Fitting a nanobody to an Actinomycetota protein

The site on this unannotated protein from an Actinomycetota bacterium mixes aromatic and aliphatic side chains with acidic ones, across helices, strands and loops. A binder has to cover the greasy parts without crowding them or stranding a charge away from water. The structures here are computed, and every shift in binding is a prediction that no experiment has checked.

Target sequence: MRFGCDGRDAATIYFDLHQRTLRHELYFLPAPEDQARKAELAIWVLQRNHDLYGTRFSMGPEGDIYLTGRLALEHLTVGELDRIIGVLYEVVERWFGAAVKIAYGPRT

Starting nanobody: QVQLQESGGGLVQAGGSLRLSCVASGRVSRMIVSVWFRQAPGKERKFVAAILFEFTTYAESVKGRFTISRDNAKNTVHLQMNSLKPEDTAVYYCHSRLPGSRENYWGKGTQVTVSS

Computed backbone of the complex, before any changes:
């Protein structure tokens, strides 16, 4: 699904319709090959989740990092969909660079 | 199936420019995250640049010289490489994911050689 008219690229977000919920999924970052970096990244995203609302970081079975969440269909509105897209943009704007540095940056 | 293809590599003198492209083939609507890595002979693969939505980030060694961009109409990601140095010599790989897919997509790589 694409929301293109407000300048945001909603087509990058995967929306998956389930029986009673709409699940959103945004692929965030490939896992680093180094196991120590992978563990560090996992801890770091868990710490970010402490203060997130409306979405959360999750790790897929392959170790890659996603932003995911669910909304009950009875609460689905255009306004709620807009809010989901907005929070995903805010999280990426705020944290994508830091996550990349943890995953692939130079060690100090 | 879906395949990524890098192009635009080649031999260039130091100070020159190259523009790499990464294109997804097959039945694809959108590349989500595009990350460029590079690997010099005998070295580990190193991060170069990444883009998610319109937000970009770069390895410090290339910041200010390289620019990553995405053309959603053509489902293509570019890496514009300016002020190239011999230490930029490597095979450049793109990585991407499609919405809803669980498969990692890697290209086969494109060689960039910068002569002094």
């Amino acid at each position: 699904m694409r929301f293109g008219c407000d300048g945001r690229d909603a087509a990058t977000i995967y929306f998956d319709l389930h029986q009673r919920t709409l699940r959103h999924e945004l692929y965030f970052l490939p896992a680093p090959e180094d196991q120590a970096r992978k563990a560090e990244l996992a801890i770091w995203v868990l710490q970010r989740n402490h203060d997130l609302y409306g979405t959360r970081f999750s790790m897929g079975p392959e170790g890659d990092i996603y932003l995911t969440g669910r909304l009950a269909l009875e609460h689905l509105t255009v306004g709620e969909l807009d809010r989901i897209i907005g929070v995903l943009y805010e999280v990426v704007e705020r944290w994508f660079g830091a996550a990349v540095k943890i995953a692939y940056g130079p060690r100090t | 199936q879906v395949q990524l293809q890098e192009s635009g590599g080649g031999l260039v003198q130091a100070g020159g420019s190259l523009r790499l492209s990464c294109v997804a083939s097959g039945r694809v609507s959108r590349m989500i995250v595009s990350v460029w890595f590079r690997q010099a002979p005998g070295k580990e693969r190193k991060f170069v640049a990444a883009i998610l939505f319109e937000f970009t980030t770069y390895a410090e060694s290339v910041k200010g010289r390289f620019t990553i961009s995405r053309d959603n109409a053509k489902n293509t990601v570019h890496l514009q490489m300016n002020s190239l140095k011999p230490e930029d010599t490597a095979v450049y790989y793109c990585h991407s994911r499609l919405p809803g897919s669980r498969e990692n997509y890697w290209g086969k790589g494109t060689q960039v050689t910068v002569s002094s």

Residues are numbered sequentially along each chain, without an antibody numbering scheme. Every mutation is in the nanobody. Each mutant is made from and compared with the template, the best design so far, which stays the same unless a mutant replaces it.

What do I51L in CDR2 and R102K in CDR3 do together? Predicted affinity falls. Binder position 51 only grazes target F96 with either side chain, and the lysine gives up the arginine's faint contact with target E62. Binder V33 shifts from target F28 to F96, but these small differences offer no clear explanation.

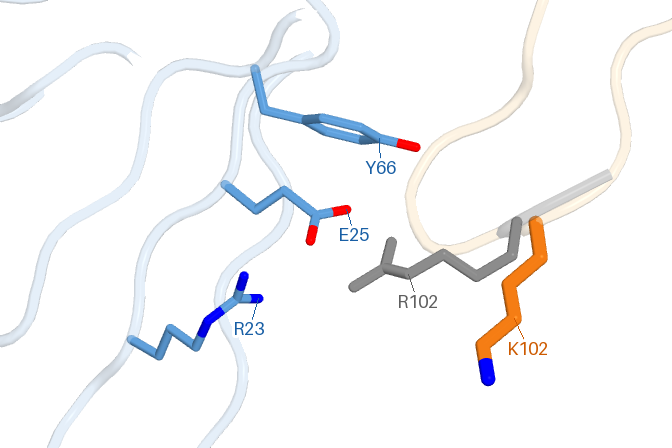
R102K near target R23, E25 and Y66, with the old side chain gray, the new one orange and target residues blue. Here and below, any dashes link polar atoms that lie close in one sampled model; the text counts only contacts that most of the models share.

How does R102K fare with F55A in CDR2? The calculation disfavors the pair. Binder F55 lies against target Y89, V92 and E93, whereas alanine meets only F96, so lost helix coverage is a likely cost. The lysine again finds no lasting partner.

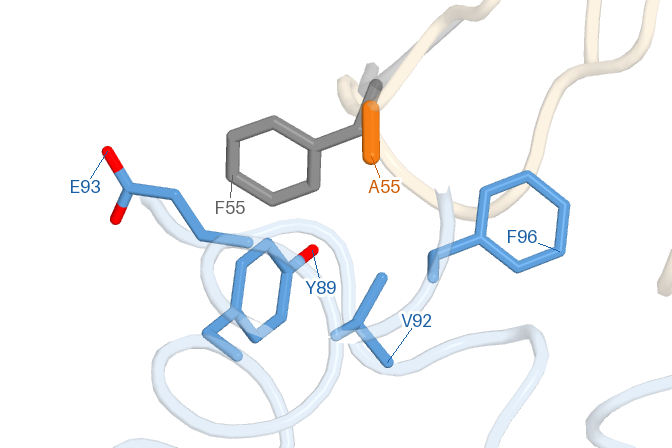
F55A with target Y89, V92, E93 and F96.

What about F55L with R30Q in CDR1? Predicted affinity falls sharply. The mutant cannot be placed reliably, so its contacts are unknown. Glutamine removes the charge that paired binder R30 with target D9, and leucine removes a flat ring from the helix; either could matter.

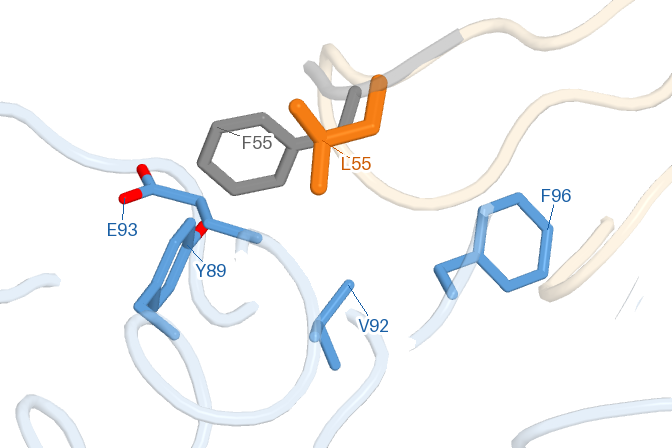
F55L with target Y89, V92, E93 and F96.

What if CDR2 takes F53L and E54F? This is strongly disfavored by the calculation. Leucine keeps the ring's contacts with target T12, L26, Y89 and V92 but misses I13. The new F54 rests against target R8 and Y89, while binder R30 loses its salt bridge to target D9. An added ring at the rim apparently cannot offset those losses.

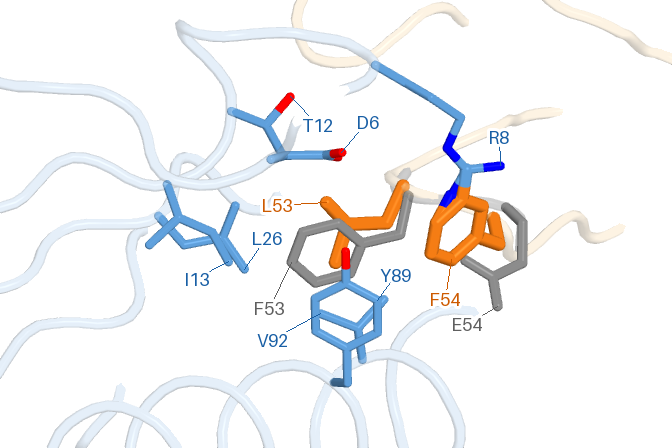
F53L and E54F with target R8, T12, I13, L26, Y89 and V92.

What follows from A50L in CDR2 and R97G in CDR3? Predicted affinity drops steeply, and no dependable complex emerges. Binder A50 sits against target F96, where leucine may be too large. Glycine also removes the arginine's salt bridges to target E62 and D64 and its hydrogen bond to Y66. This mutant cannot separate the two effects.

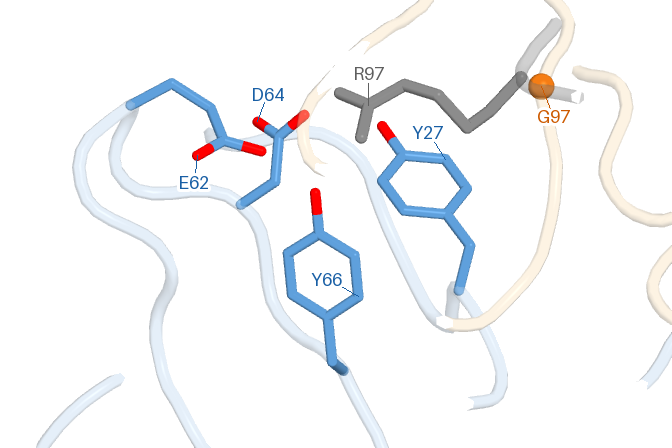
R97G, laid onto the earlier design's pose, with target Y27, E62, D64 and Y66.

How does the calculation treat L52F with F55W? It disfavors them heavily and leaves the binding arrangement uncertain. Binder L52 nestles among target L26, F28, V92 and F96, and F55 shares V92 with it. Enlarging both may overfill this hydrophobic patch.

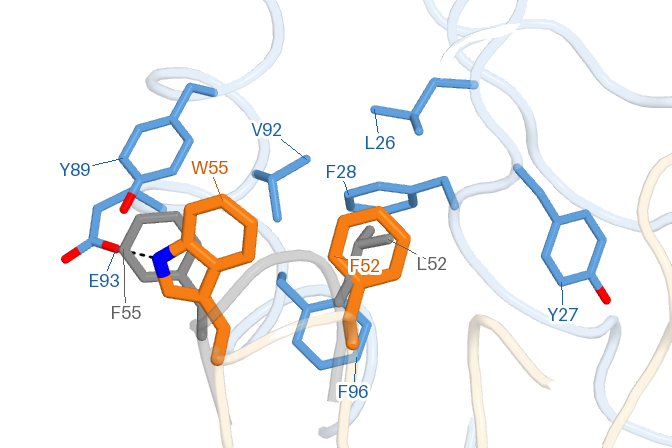
L52F and F55W with target L26, F28, Y89, V92, E93 and F96.

And L52F with P99G in CDR3? Predicted affinity falls. The phenylalanine keeps the leucine's partners, but binder F53 loses target I13, suggesting that the ring disturbs its neighbors. Glycine exchanges proline's packing against target Y14 for a backbone hydrogen bond, and may also loosen the loop.

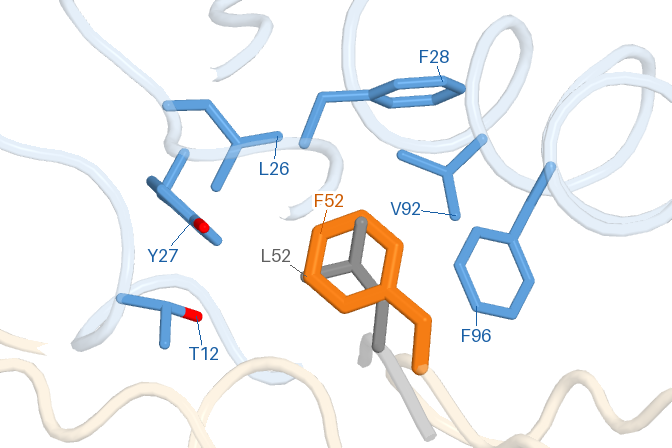
L52F with target T12, L26, Y27, F28, V92 and F96.

What happens with L52A and I32P in CDR1? There is a large fall in predicted affinity. Proline still touches target T12 and Y27, but alanine retains only F96, abandoning L26, F28 and V92. A hydrophobic gap is the likely problem, although proline could also strain the backbone.

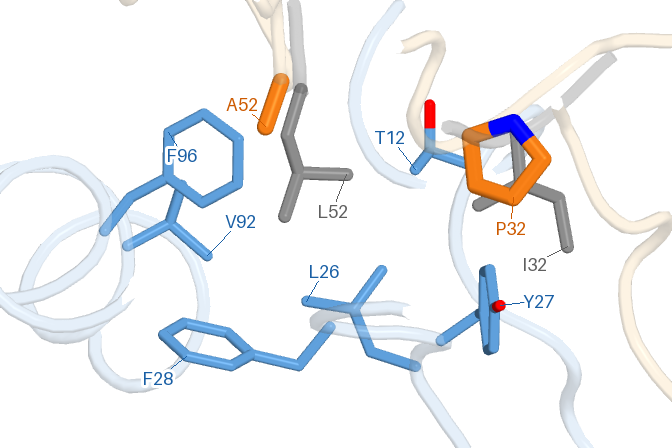
L52A and I32P with target T12, L26, Y27, F28, V92 and F96.

Where do T57V in CDR2 and R97Y lead? The pair is strongly disfavored by the calculation. Valine adds target F96 to the threonine's contacts. Tyrosine lies against target Y27 and Y66 but cannot form salt bridges, and binder I32 loses target Y27. The ring may intrude while leaving the nearby acids uncompensated.

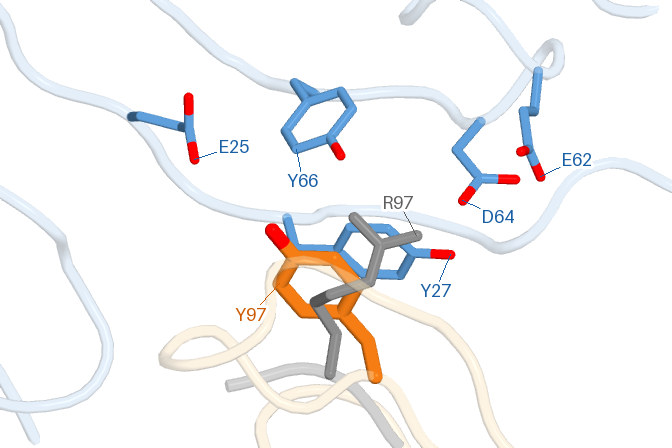
R97Y with target E25, Y27, E62, D64 and Y66.

What of L52M with R97W? Predicted affinity falls a long way. Methionine preserves the leucine's partners, while tryptophan keeps only target Y27, which binder I32 again loses. The resemblance to the tyrosine mutant points toward a poor fit for rings at binder position 97.

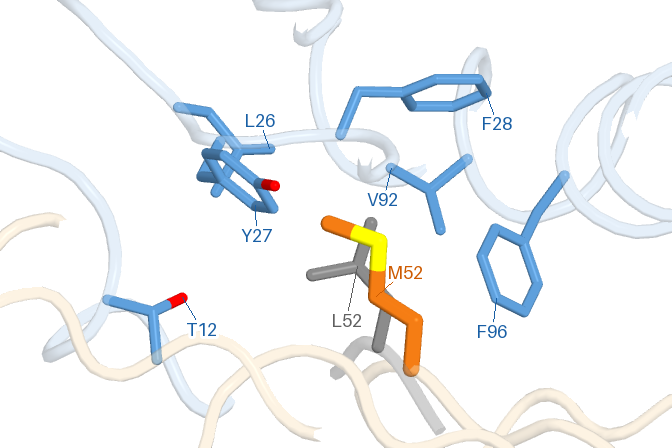
L52M with target T12, L26, Y27, F28, V92 and F96.

How do F55S and N104D in CDR3 compare with the template? They are disfavored by the calculation. Serine, like alanine, leaves target Y89, V92 and E93 for F96. Aspartate loses the asparagine's hydrogen bond to target Y27 and brings negative charge near target D64, so repulsion may compound the lost packing.

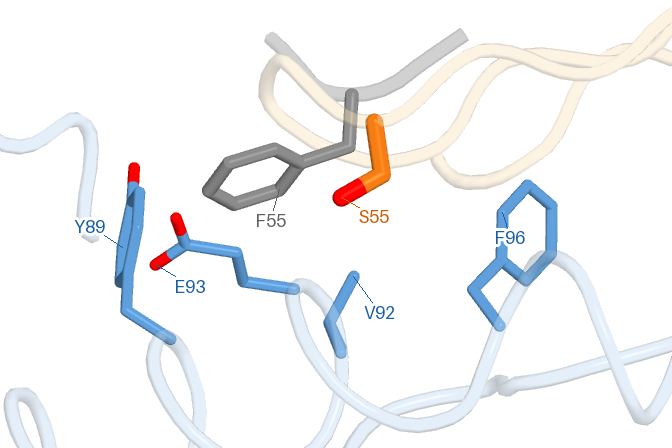
F55S with target Y89, V92, E93 and F96.

What results from G100I and R102K, both in CDR3? Predicted affinity falls markedly. The lysine now forms a salt bridge with target E25, but isoleucine finds no stable contact, and binder R70 loses its bridge to target D9. Branching next to the backbone may suit this loop poorly, though the contacts do not establish that.

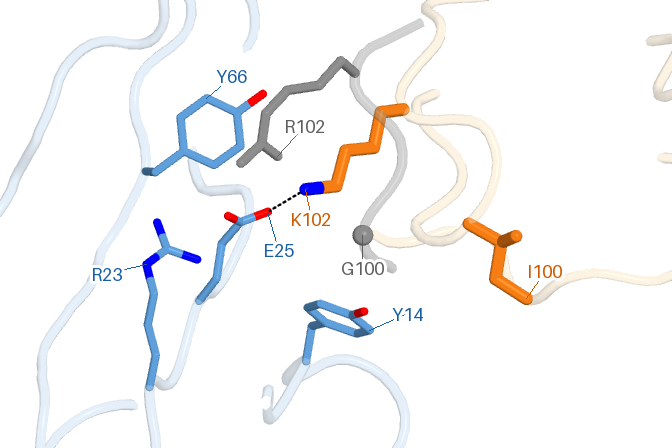
R102K and G100I with target Y14, R23, E25 and Y66.

What if R97G is paired with E103K? Predicted affinity rises, and this mutant becomes the template. The arginine's salt bridges vanish, but binder R102 gains a backbone hydrogen bond to target Y66 and binder N104 reaches target P30. K103 brushes target Y27, D64 and Y66, so reversing its charge may suit this acidic area while glycine lets the loop settle. R97 is evidently replaceable, which casts more suspicion on A50L in the earlier pair.

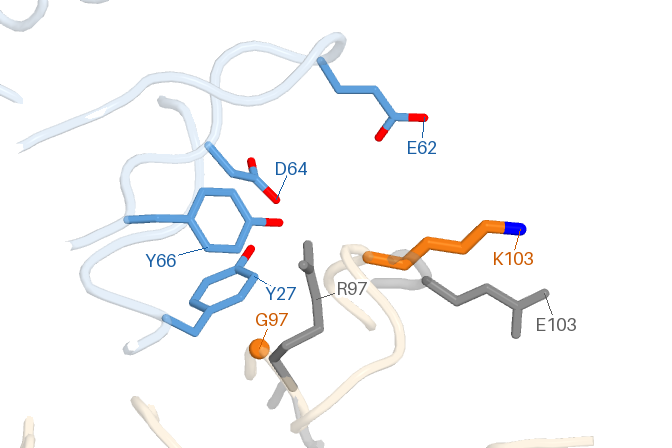
R97G and E103K with target Y27, E62, D64 and Y66.

What do T57R and K103R do to this template? The calculation strongly disfavors them. Binder R57 keeps target G97 but loses V100, and binder R103 no longer brushes target D64. Since position 103 keeps its charge, a long, charged side chain against the helix at 57 is the likelier cause.

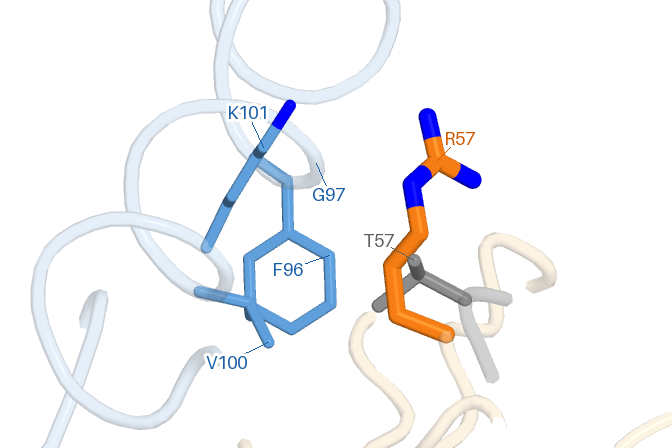
T57R with target F96, G97, V100 and K101.

How does CDR3 respond to K103N and N104Q? Predicted affinity falls. Glutamine keeps the contact with target P30 and the hydrogen bond to D64, but binder N103 disengages, and the backbone bond to target Y66 passes from binder R102 to S101. Removing positive charge near the acids may be the cost.

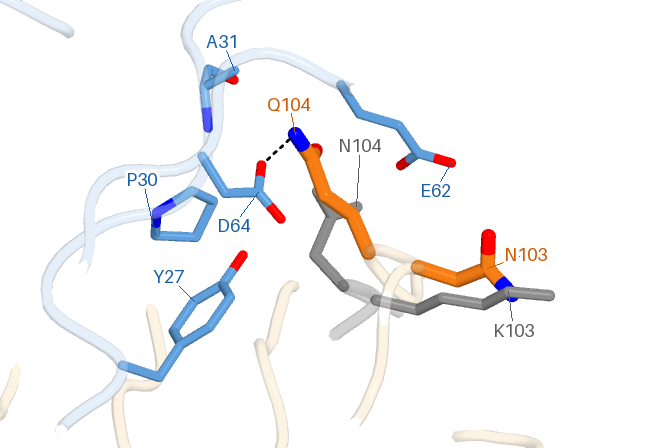
N104Q and K103N with target Y27, P30, A31, E62 and D64.

What comes of L52K with F55Y? The pair is disfavored by the calculation. Lysine spans the hydrophobic patch and hydrogen-bonds to the backbone of target Y27, but burying its charge is probably costly. Tyrosine loses target Y89, and binder F53 loses target T12 and I13.

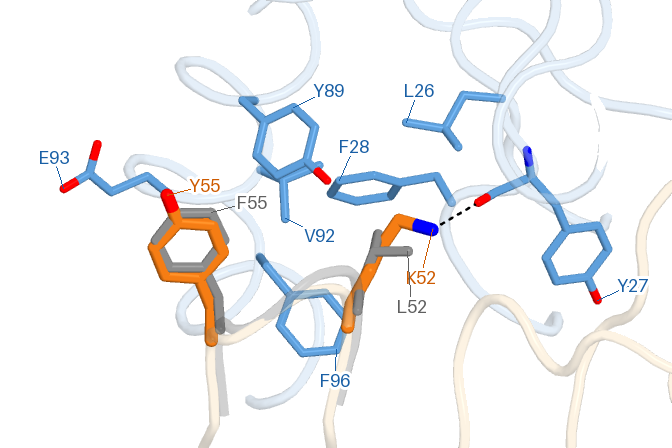
L52K and F55Y with target L26, Y27, F28, Y89, V92, E93 and F96.

And L52K with G97R? Predicted affinity is essentially unchanged, so the template stays. Lysine makes the same backbone bond, and the restored arginine recovers its salt bridges to target E62 and D64. Binder V33 loses target F28 and binder F53 loses target T12, so polar gains may be canceling packing losses.

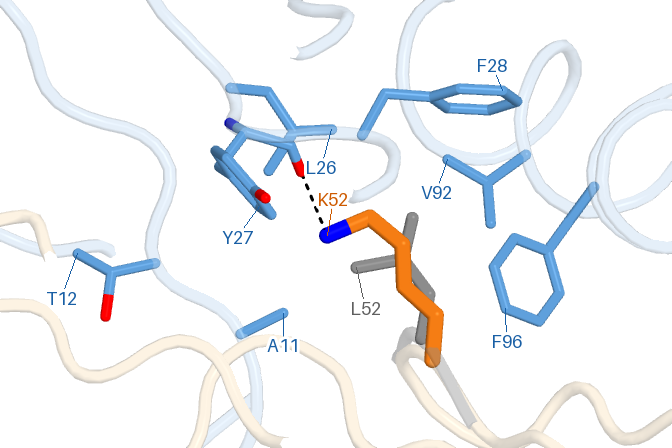
L52K with target A11, T12, L26, Y27, F28, V92 and F96.

What is the effect of I32L and N104Y? Predicted affinity declines. Leucine adds target Y14, and tyrosine spreads across target Y27, L29, P30 and D64 while giving up the hydrogen bond to D64. The wider contact does not explain the decline, though bulk beside a carboxylate might.

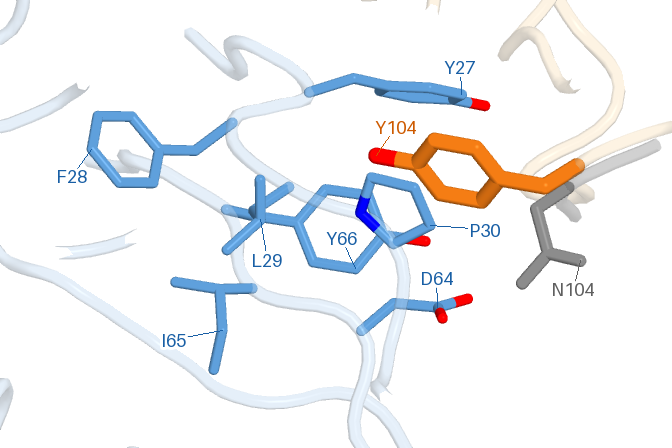
N104Y with target Y27, F28, L29, P30, D64 and Y66.

What about G100L with N104S? The calculation favors this mutant, which becomes the template. Leucine reaches target Y14, which neither glycine nor the earlier isoleucine held steadily. Serine stays against target P30 and replaces the bond to D64 with a backbone hydrogen bond to target Y27. Added hydrophobic contact and a closer backbone approach could both contribute.

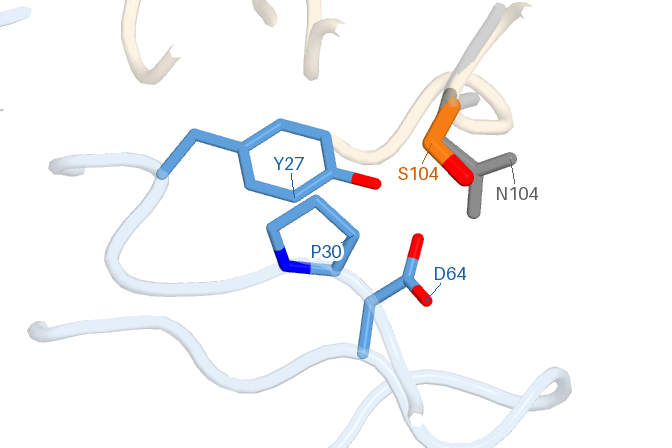
N104S with target Y27, P30 and D64.

That mutant is the best design overall. It carries R97G, G100L, E103K and N104S, all in CDR3, with a confidently modelled interface and predicted affinity far above the start.

Final nanobody: QVQLQESGGGLVQAGGSLRLSCVASGRVSRMIVSVWFRQAPGKERKFVAAILFEFTTYAESVKGRFTISRDNAKNTVHLQMNSLKPEDTAVYYCHSGLPLSRKSYWGKGTQVTVSS

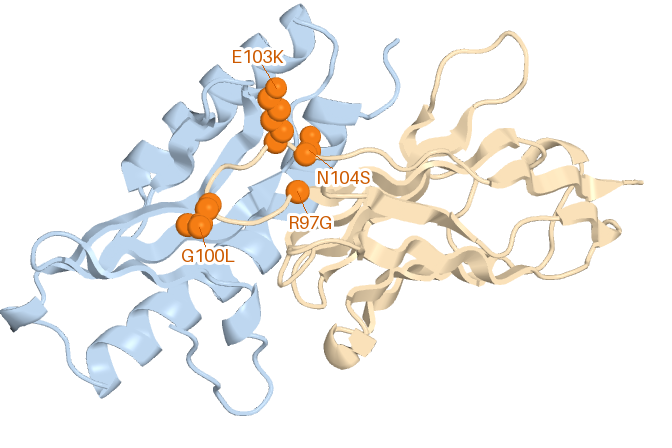
The final complex, with the target pale blue, the binder pale orange and side chains that differ from the start as orange spheres.

Because the mutations came in pairs, preferences at single positions remain inferences. The predictions favor a hydrophobic CDR2 of the original dimensions: small A50 against target F96, leucine at 52 among target L26, F28, V92 and F96, phenylalanines at 53 and 55 around target Y89 and V92, and compact T57 beside target V100. Binder R30 pairs with target D9, I32 and V33 cover target Y27, and framework F37 and F47 meet target Y104, though several of these were never varied.

In CDR3, the predictions favor glycine at 97 together with lysine at 103 near target D64, leucine at 100 against target Y14, and a small serine at 104, with backbone hydrogen bonds to target Y27 and Y66. They argue against shrinking or enlarging the CDR2 hydrophobes, rings at binder position 97, arginine at 57, and acidic or bulky side chains at 104.